How does a small protein grip a site made of exposed strand backbone and greasy side chains? Backbone groups need hydrogen-bond partners, while hydrocarbon needs shelter from water. An 89-residue minibinder faces this problem on a glycosyltransferase family 2 protein from uncultured Oscillibacter sp., possibly a single domain of it.

Target: MISVIMLTYNRERLVSRAIESILNQTYRDFEFLIVDNGSTDKSGKIADTYAKQDARIRVIHRERGNIGAGRNTGLDAARGAYITFLDDDDWVEPDFLAFLWKMLEGSGADISICGTLGTIL

Starting binder: QTYEEVYGAIMFEKNKPEKKFVFIINDDDDDDDRERIFEGTISDGDDIDEMLEAIFRVVMEQISEDGDDDSERLKRKLAAMFKRLLGSQ

A model of the two together, with the target as the first chain:
């Protein structure tokens, strides 16, 4: 099982897109931990609404702190053996989890990192 | 003028005191897809920030001895990517 961790803070306009991109993943053996880092907008309520509709989602509300502390809150609560992160202002393609999983399984590594270094004109 | 956009994603197994990493990056600068693969081992993985910094150090050391003109550009792009992973949000 993969634990997907998303830290969110005051991202009410974008957090739904991020959440739905995880719910649409082709790899389905996951939990989704949304750590609300003391939002003052609707971000936390939006996350709570999704959690009521999908049992894979767990929401943790905490006081605002630094990004590392928020990520570690999610890591400490994670039940999955494998961890990945998503930013609350981003979205991922349907094969995101499957791709990262295959990198681990194919290499025998304990950590997989992928990246794109592009140029925008 | 616009600058390059970089992003990255990580997945790792919890509760291993030593971790082998594989890092695959597509550098699509100019006119081609250039895939680079880095591998290594880190021994301190309990804190996400410490894990990412350790991986970054290993990768930068592996690049440092190449001596091509592309190495310095790659280092800057990777530094930006790891900074986003460390400080995203």
């Amino acid at each position: 099982m993969i634990s997907v961790i998303m830290l969110t803070y005051n991202r009410e306009r974008l957090v739904s897109r991020a959440i739905e991109s995880i719910l649409n993943q082709t790899y389905r053996d996951f939990e989704f931990l949304i750590v609300d880092n003391g939002s003052t907008d609707k971000s936390g309520k939006i996350a709570d609404t999704y959690a009521k509709q999908d049992a894979r989602i767990r929401v943790i509300h905490r006081e605002r702190g630094n990004i590392g502390a928020g990520r570690n809150t999610g890591l400490d609560a994670a039940r999955g053996a494998y961890i990945t992160f998503l930013d609350d202002d981003d979205w991922v393609e349907p094969d995101f989890l499957a791709f990262l999983w295959k990198m681990l399984e194919g290499s025998g590594a304990d950590i997989s990192i992928c990246g794109t270094l592009g140029t925008i004109l | 003028q616009t600058y390059e956009e970089v992003y990255g994603a990580i997945m790792f197994e919890k509760n291993k005191p030593e971790k082998k990493f594989v890092f695959i990056i597509n550098d699509d600068d100019d006119d081609d897809d250039r895939e680079r693969i880095f591998e290594g081992t880190i021994s301190d993985g309990d804190d996400i920030d410490e894990m990412l910094e350790a991986i970054f150090r290993v990768v930068m050391e592996q690049i440092s001895e190449d001596g091509d003109d592309d190495s310095e550009r790659l280092k800057r792009k990777l530094a930006a990517m790891f900074k986003r992973l460390l400080g995203s949000q």

Every structure and binding verdict here comes from computation rather than experiment. Two binder strands flank the target's Asp110–Gly118 stretch, with helices packed alongside. Each variant is compared with the baseline, the best design so far. Substitutions always refer to the binder.

Problem. How does E4K+D47N+M81G affect binding?

Solution. Negatively, by prediction, so the starting design stays. Helix residue Met81 packs against the target's Leu117, and glycine has no side chain to replace it. Binder Val6 also loses Leu117, suggesting that uncovering this leucine is costly. Positions 4 and 47 have little contact to lose.

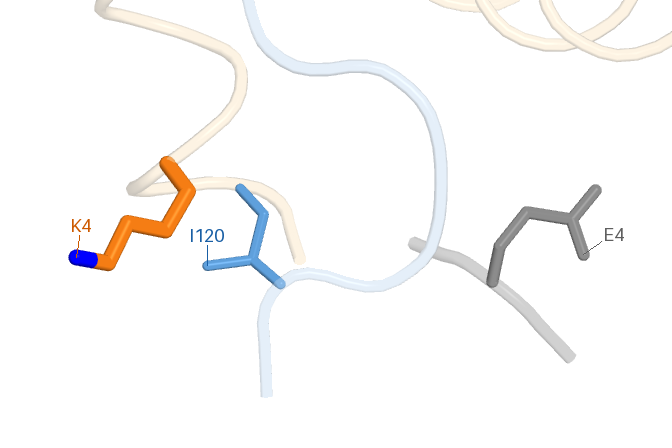
E4K near target Ile120, with the old binder overlaid on the new pose; old side chains are gray, new ones orange and target residues blue. Throughout, dashed lines are the polar contacts of just the one model drawn; the discussion ignores those that don't recur across predictions.

Problem. Should M11L+I24T go into affinity maturation?

Solution. Yes; predicted binding improves, and this becomes the baseline. On the first strand, Leu11 keeps methionine's contacts with the target's Ile2, Leu100, Trp101 and Leu104, and trades Thr84 for Tyr82. Less flexible leucine may suit this hydrophobic pocket. On the second strand, Thr24 preserves isoleucine's contacts. Neither substitution can be credited alone.

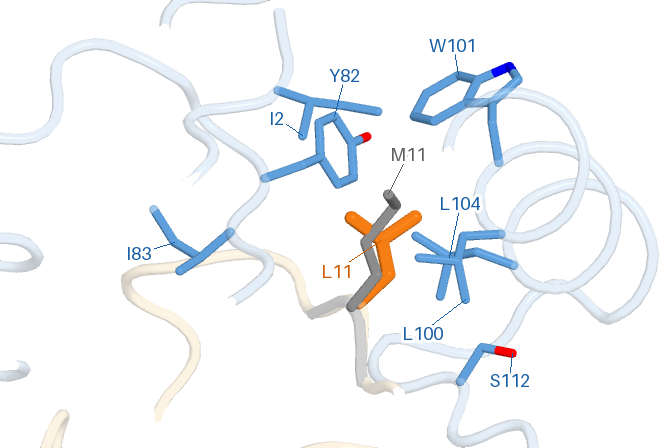
M11L among target Ile2, Tyr82, Leu100, Trp101 and Leu104.

Problem. Would one expect V22I+D49P+L85I to bind less well?

Solution. Yes, weaker binding is expected. Strand residue Ile22 reaches nothing beyond valine's partners, and helix position 85 loses its backbone hydrogen bond to the target's Arg71. Pro49, lacking a backbone NH, may also disturb the first helix.

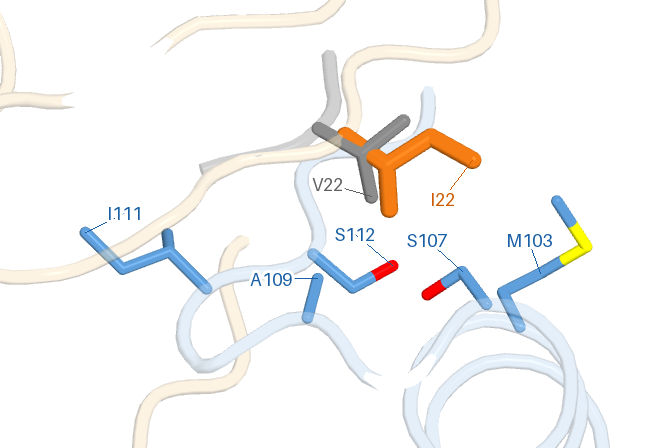
V22I beside target Ser107, Ala109, Ile111 and Ser112.

Problem. Will I55L+G87A let the binder engage more strongly?

Solution. No, less strongly in the model. Helix position 55 still packs against the target's Ile111 and Ile113, and loop position 87 only grazes the target either way. The contacts leave this decline unexplained.

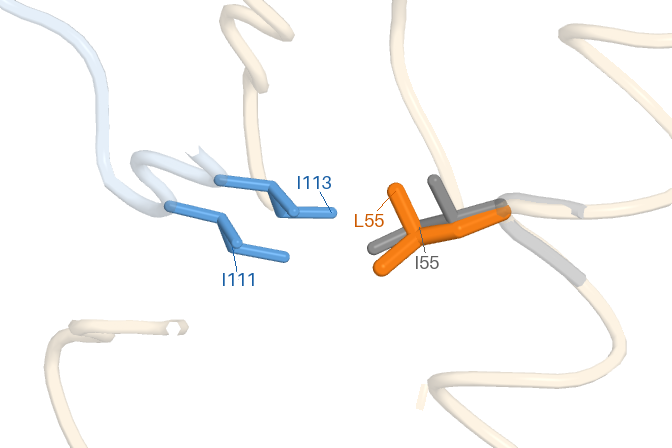
I55L against target Ile111 and Ile113.

Problem. Does E5D+E13Q+D28N+D47W help or hurt?

Solution. Neither, by prediction, and the baseline stays. Binder positions 5, 13 and 28 keep their backbone hydrogen bonds. Gln13 removes a like-charge pairing with the target's Asp110, while loop residue Trp47 swaps a hydrogen bond to the target's Asn72 for packing. These effects may be small or may cancel.

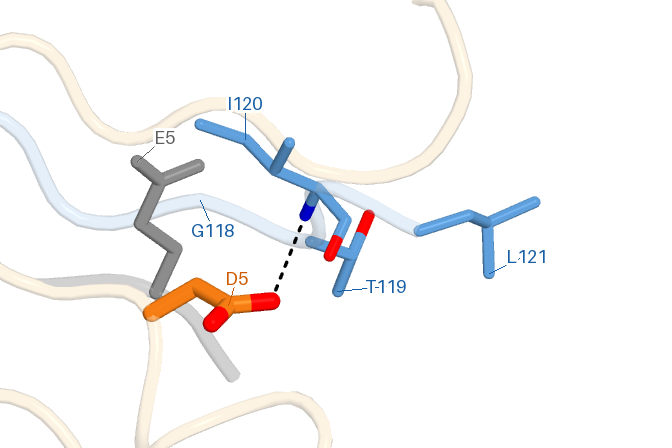
E5D beside target Gly118, Thr119 and Ile120.

Problem. Does I10T+L11S+I25V+D28T make a better or a worse binder?

Solution. A far worse one, by prediction, with no reliable pose to inspect. In the baseline, binder Ile10 covers the target's Ile111 and Ile113, Leu11 fills the pocket, and Ile25 meets the target's Leu117. Shrinking all three, and making two polar, plausibly removes too much hydrophobic surface.

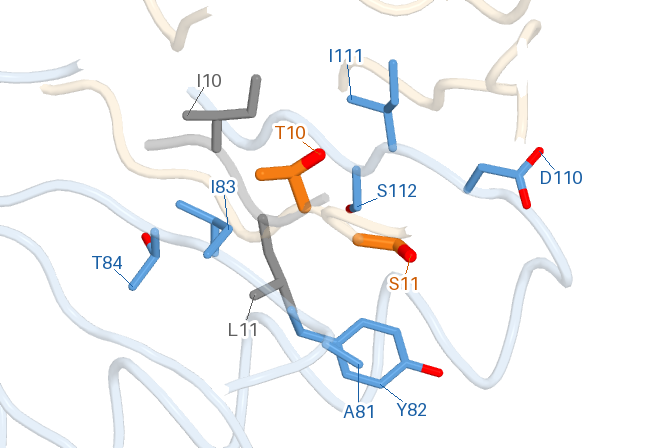
L11S and I10T overlaid on the earlier pose, near target Tyr82, Thr84, Ile111 and Ser112.

Problem. What is the impact of F12M+T24R+D29N?

Solution. Strongly negative, the prediction says. Strand residue Met12 keeps the target's Ile83, Phe85 and Ile111 but loses Leu75, which the aromatic ring reaches. Loop residue Asn29 loses a hydrogen bond to the target's Thr119. Arg24 retains threonine's contacts but puts charge beside the target's nonpolar Met103. All three could contribute.

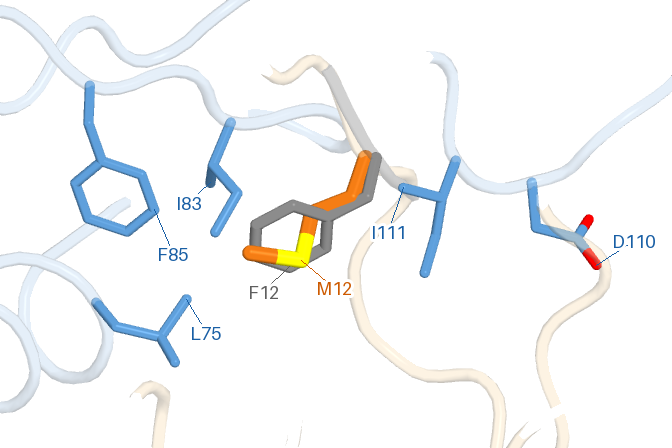
F12M among target Leu75, Ile83, Phe85 and Ile111.

Problem. Is A9E+L85Q+L86K worth carrying forward?

Solution. No; it lowers predicted binding. Strand residue Glu9 brings a carboxylate against the target's Phe96, probably an unwelcome setting for charge, and loses alanine's contact with Leu100. Helix positions 85 and 86 both lose backbone hydrogen bonds to the target's Arg71.

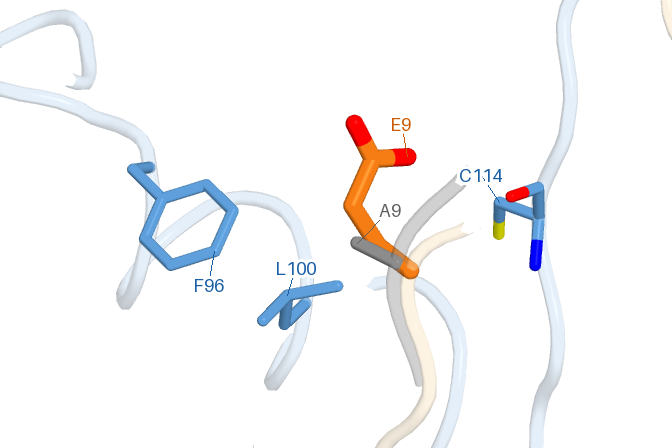
A9E near target Phe96, Leu100 and Cys114.

Problem. Should one anticipate weaker binding from F21H+K77V+M81Q?

Solution. Yes, much weaker binding is anticipated. Strand residue His21 keeps the target's Ile111 and adds a hydrogen bond to Asp110. In the helix, Val77 still touches the target's Leu117, but Gln81 lets go, as does strand residue Val6. Extra polar bonding apparently cannot replace the lost packing.

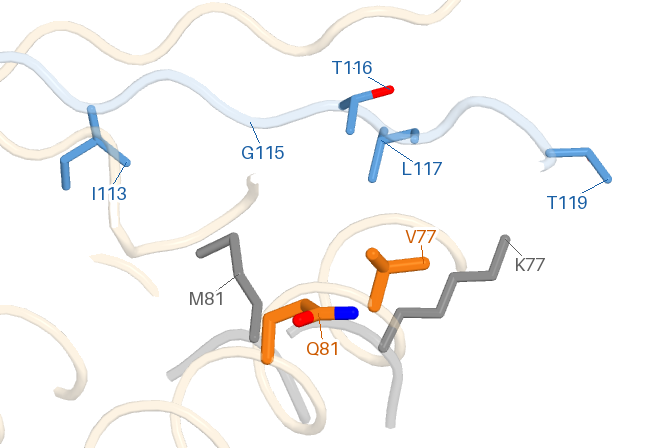
K77V and M81Q near target Ile113, Thr116 and Leu117.

Problem. Will Q1E+D46E+L52Q strengthen the interaction?

Solution. No, the modelled interaction is far weaker. The original residues only skim the target, so contacts explain little. Polar glutamine in place of Leu52 might destabilize the binder's helix packing, but that is conjecture.

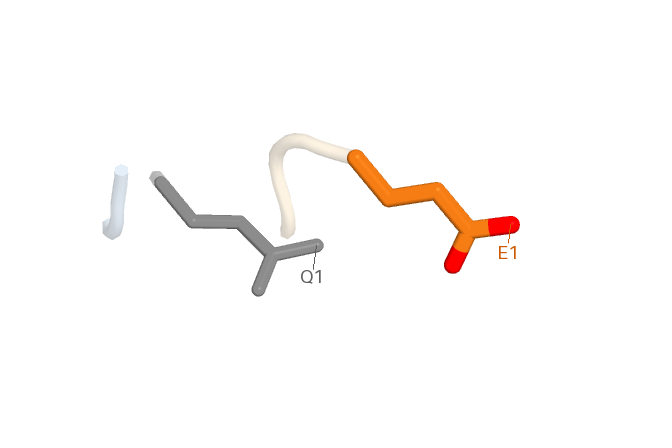
Q1E, with the old binder overlaid on the new pose and no target residue close enough to draw.

Problem. Does L11K+D46E+L78F help or hurt?

Solution. It hurts predicted binding badly. Lys11 abandons the hydrophobic pocket for the target's Tyr82 and Asp110, and the pose shifts, giving the first strand different backbone partners. Avoiding a buried charge could drive this slip. Helix residue Phe78 also loses leucine's contact with the target's Leu117.

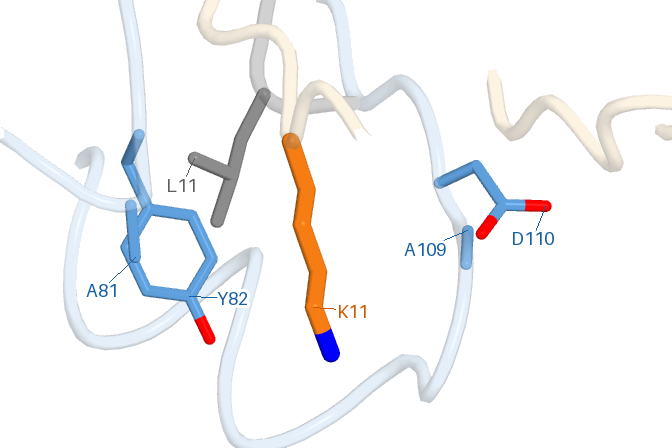
L11K near target Tyr82 and Asp110, with the old binder overlaid on the new pose.

Problem. Is the binder better or worse with V6A+E18V+N26D+L52M?

Solution. Worse, as computed. Val18 gains packing on the target's Asp110 and Ile111, Met52 gains Ile113, and Asp26 keeps its strand hydrogen bonds. However, Ala6 scarcely reaches the target's Leu117, and binder Glu13 loses its backbone bond to Asp110. These losses may outweigh the gains.

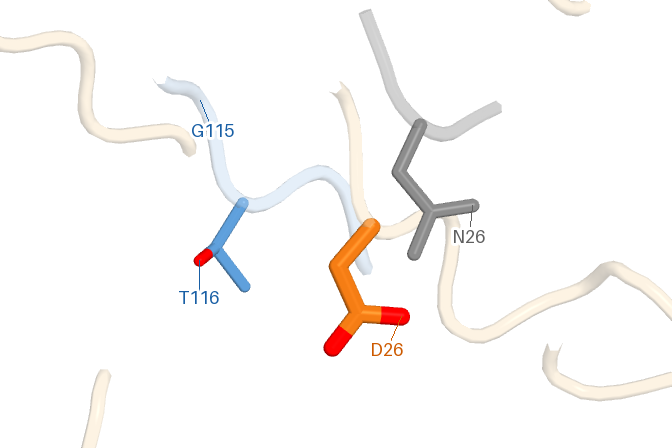
N26D beside target Gly115 and Thr116.

Problem. How would you describe the effect of E18H+L85D+L86F?

Solution. Negative, most likely, in the model. Helix residue Asp85 loses the backbone bond to the target's Arg71 and sits near its Asp87, where repulsion is plausible. Phe86 adds packing on the target's Ile113, apparently without compensating. Loop residue His18 stays peripheral.

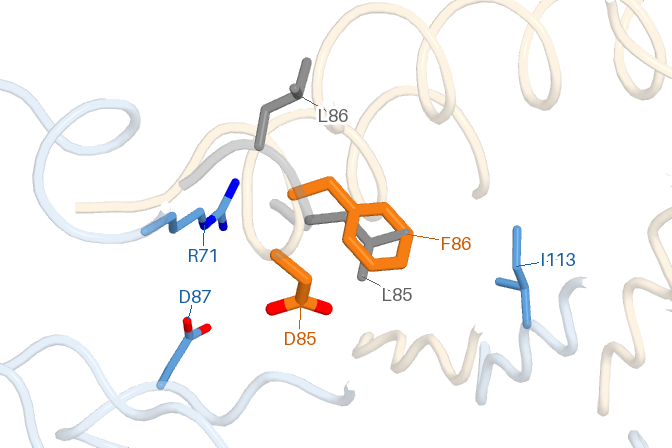
L85D and L86F near target Arg71, Asp87 and Ile113.

Problem. Should L11S+E13K go into affinity maturation?

Solution. No; predicted binding falls sharply. Lys13 replaces a like-charge pairing with a salt bridge to the target's Asp110. Ser11 hydrogen-bonds to the target's Thr84 but keeps only Leu100 of leucine's packing partners. The largely emptied pocket is the likelier cause.

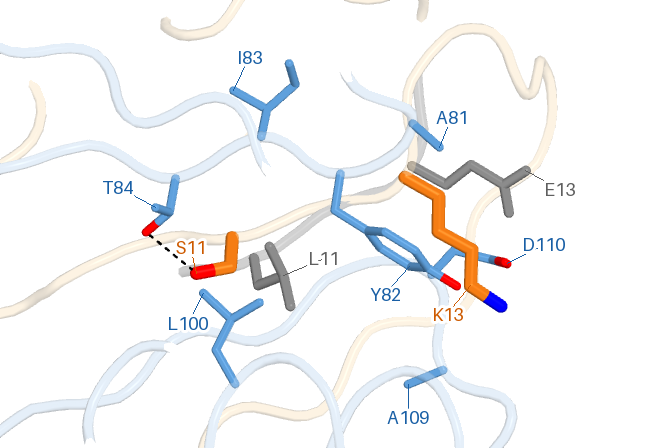
L11S and E13K near target Tyr82, Thr84, Leu100 and Asp110.

Problem. Would one expect Y7R+E13K+F23M to bind less well?

Solution. No, better binding is expected, and this becomes the baseline. Strand residue Arg7 keeps the backbone bond to the target's Thr116, and Met23 keeps packing on Ile113. Lys13 now packs against the target's Asp110 without glutamate's like charge. Credit cannot be divided, but lysine's presence here strengthens the suspicion that Ser11 caused the previous decline.

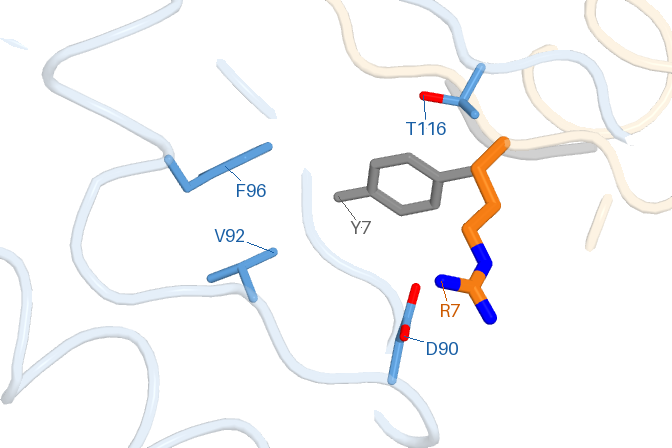
Y7R near target Asp90, Phe96 and Thr116.

Problem. Will E5D+A9S+K19A+D28L let the binder engage more strongly?

Solution. Yes, by prediction, and all four are kept. Loop residue Leu28 retains its backbone bond and adds packing on the target's Thr116 and Leu117, while Asp5 gains Ile120. Ala19 preserves lysine's contacts. Ser9 loses the target's Leu100 just as Glu9 does, so glutamate's size or charge is a likelier problem than that loss. Covering Leu117 may drive the gain, though no variant isolates it.

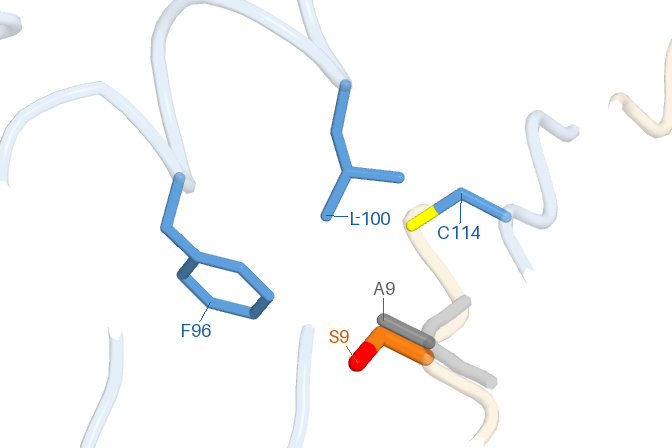
A9S near target Phe96, Leu100 and Cys114.

The best design overall combines M11L+I24T, Y7R+E13K+F23M and E5D+A9S+K19A+D28L. Its predicted binding is far better than the starting design's, and its interface is confidently modelled, including a salt bridge from binder Arg7 to target Asp90.

Final binder: QTYEDVRGSILFKKNKPEAKFVMTINDLDDDDDRERIFEGTISDGDDIDEMLEAIFRVVMEQISEDGDDDSERLKRKLAAMFKRLLGSQ

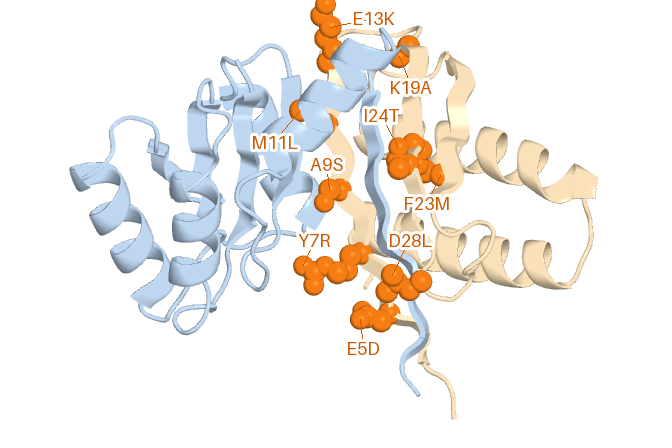
The final complex, with the target pale blue, the binder pale orange and side chains that differ from the start as orange spheres.

The predictions favor two strands paired with the target's backbone and supported by hydrophobic packing. Binder position 11 suits leucine, filling the pocket around target Leu100, Trp101 and Leu104. Binder Ile10, Phe12, Phe21, Met23 and Ile55 cover target Ile111 and Ile113, while Val6, Ile25, Leu28, Leu78 and Met81 surround target Leu117. Small, uncharged residues suit binder positions 9 and 24. Lysine at 13 and arginine at 7 are compatible with the target's nearby aspartates, and Leu85 preserves the backbone bond to target Arg71.

The predictions disfavor serine or lysine at binder position 11, stripping cover from target Leu117, and placing charge against nonpolar surface. Because substitutions come in groups, these preferences remain inferences, firmest where several variants agree.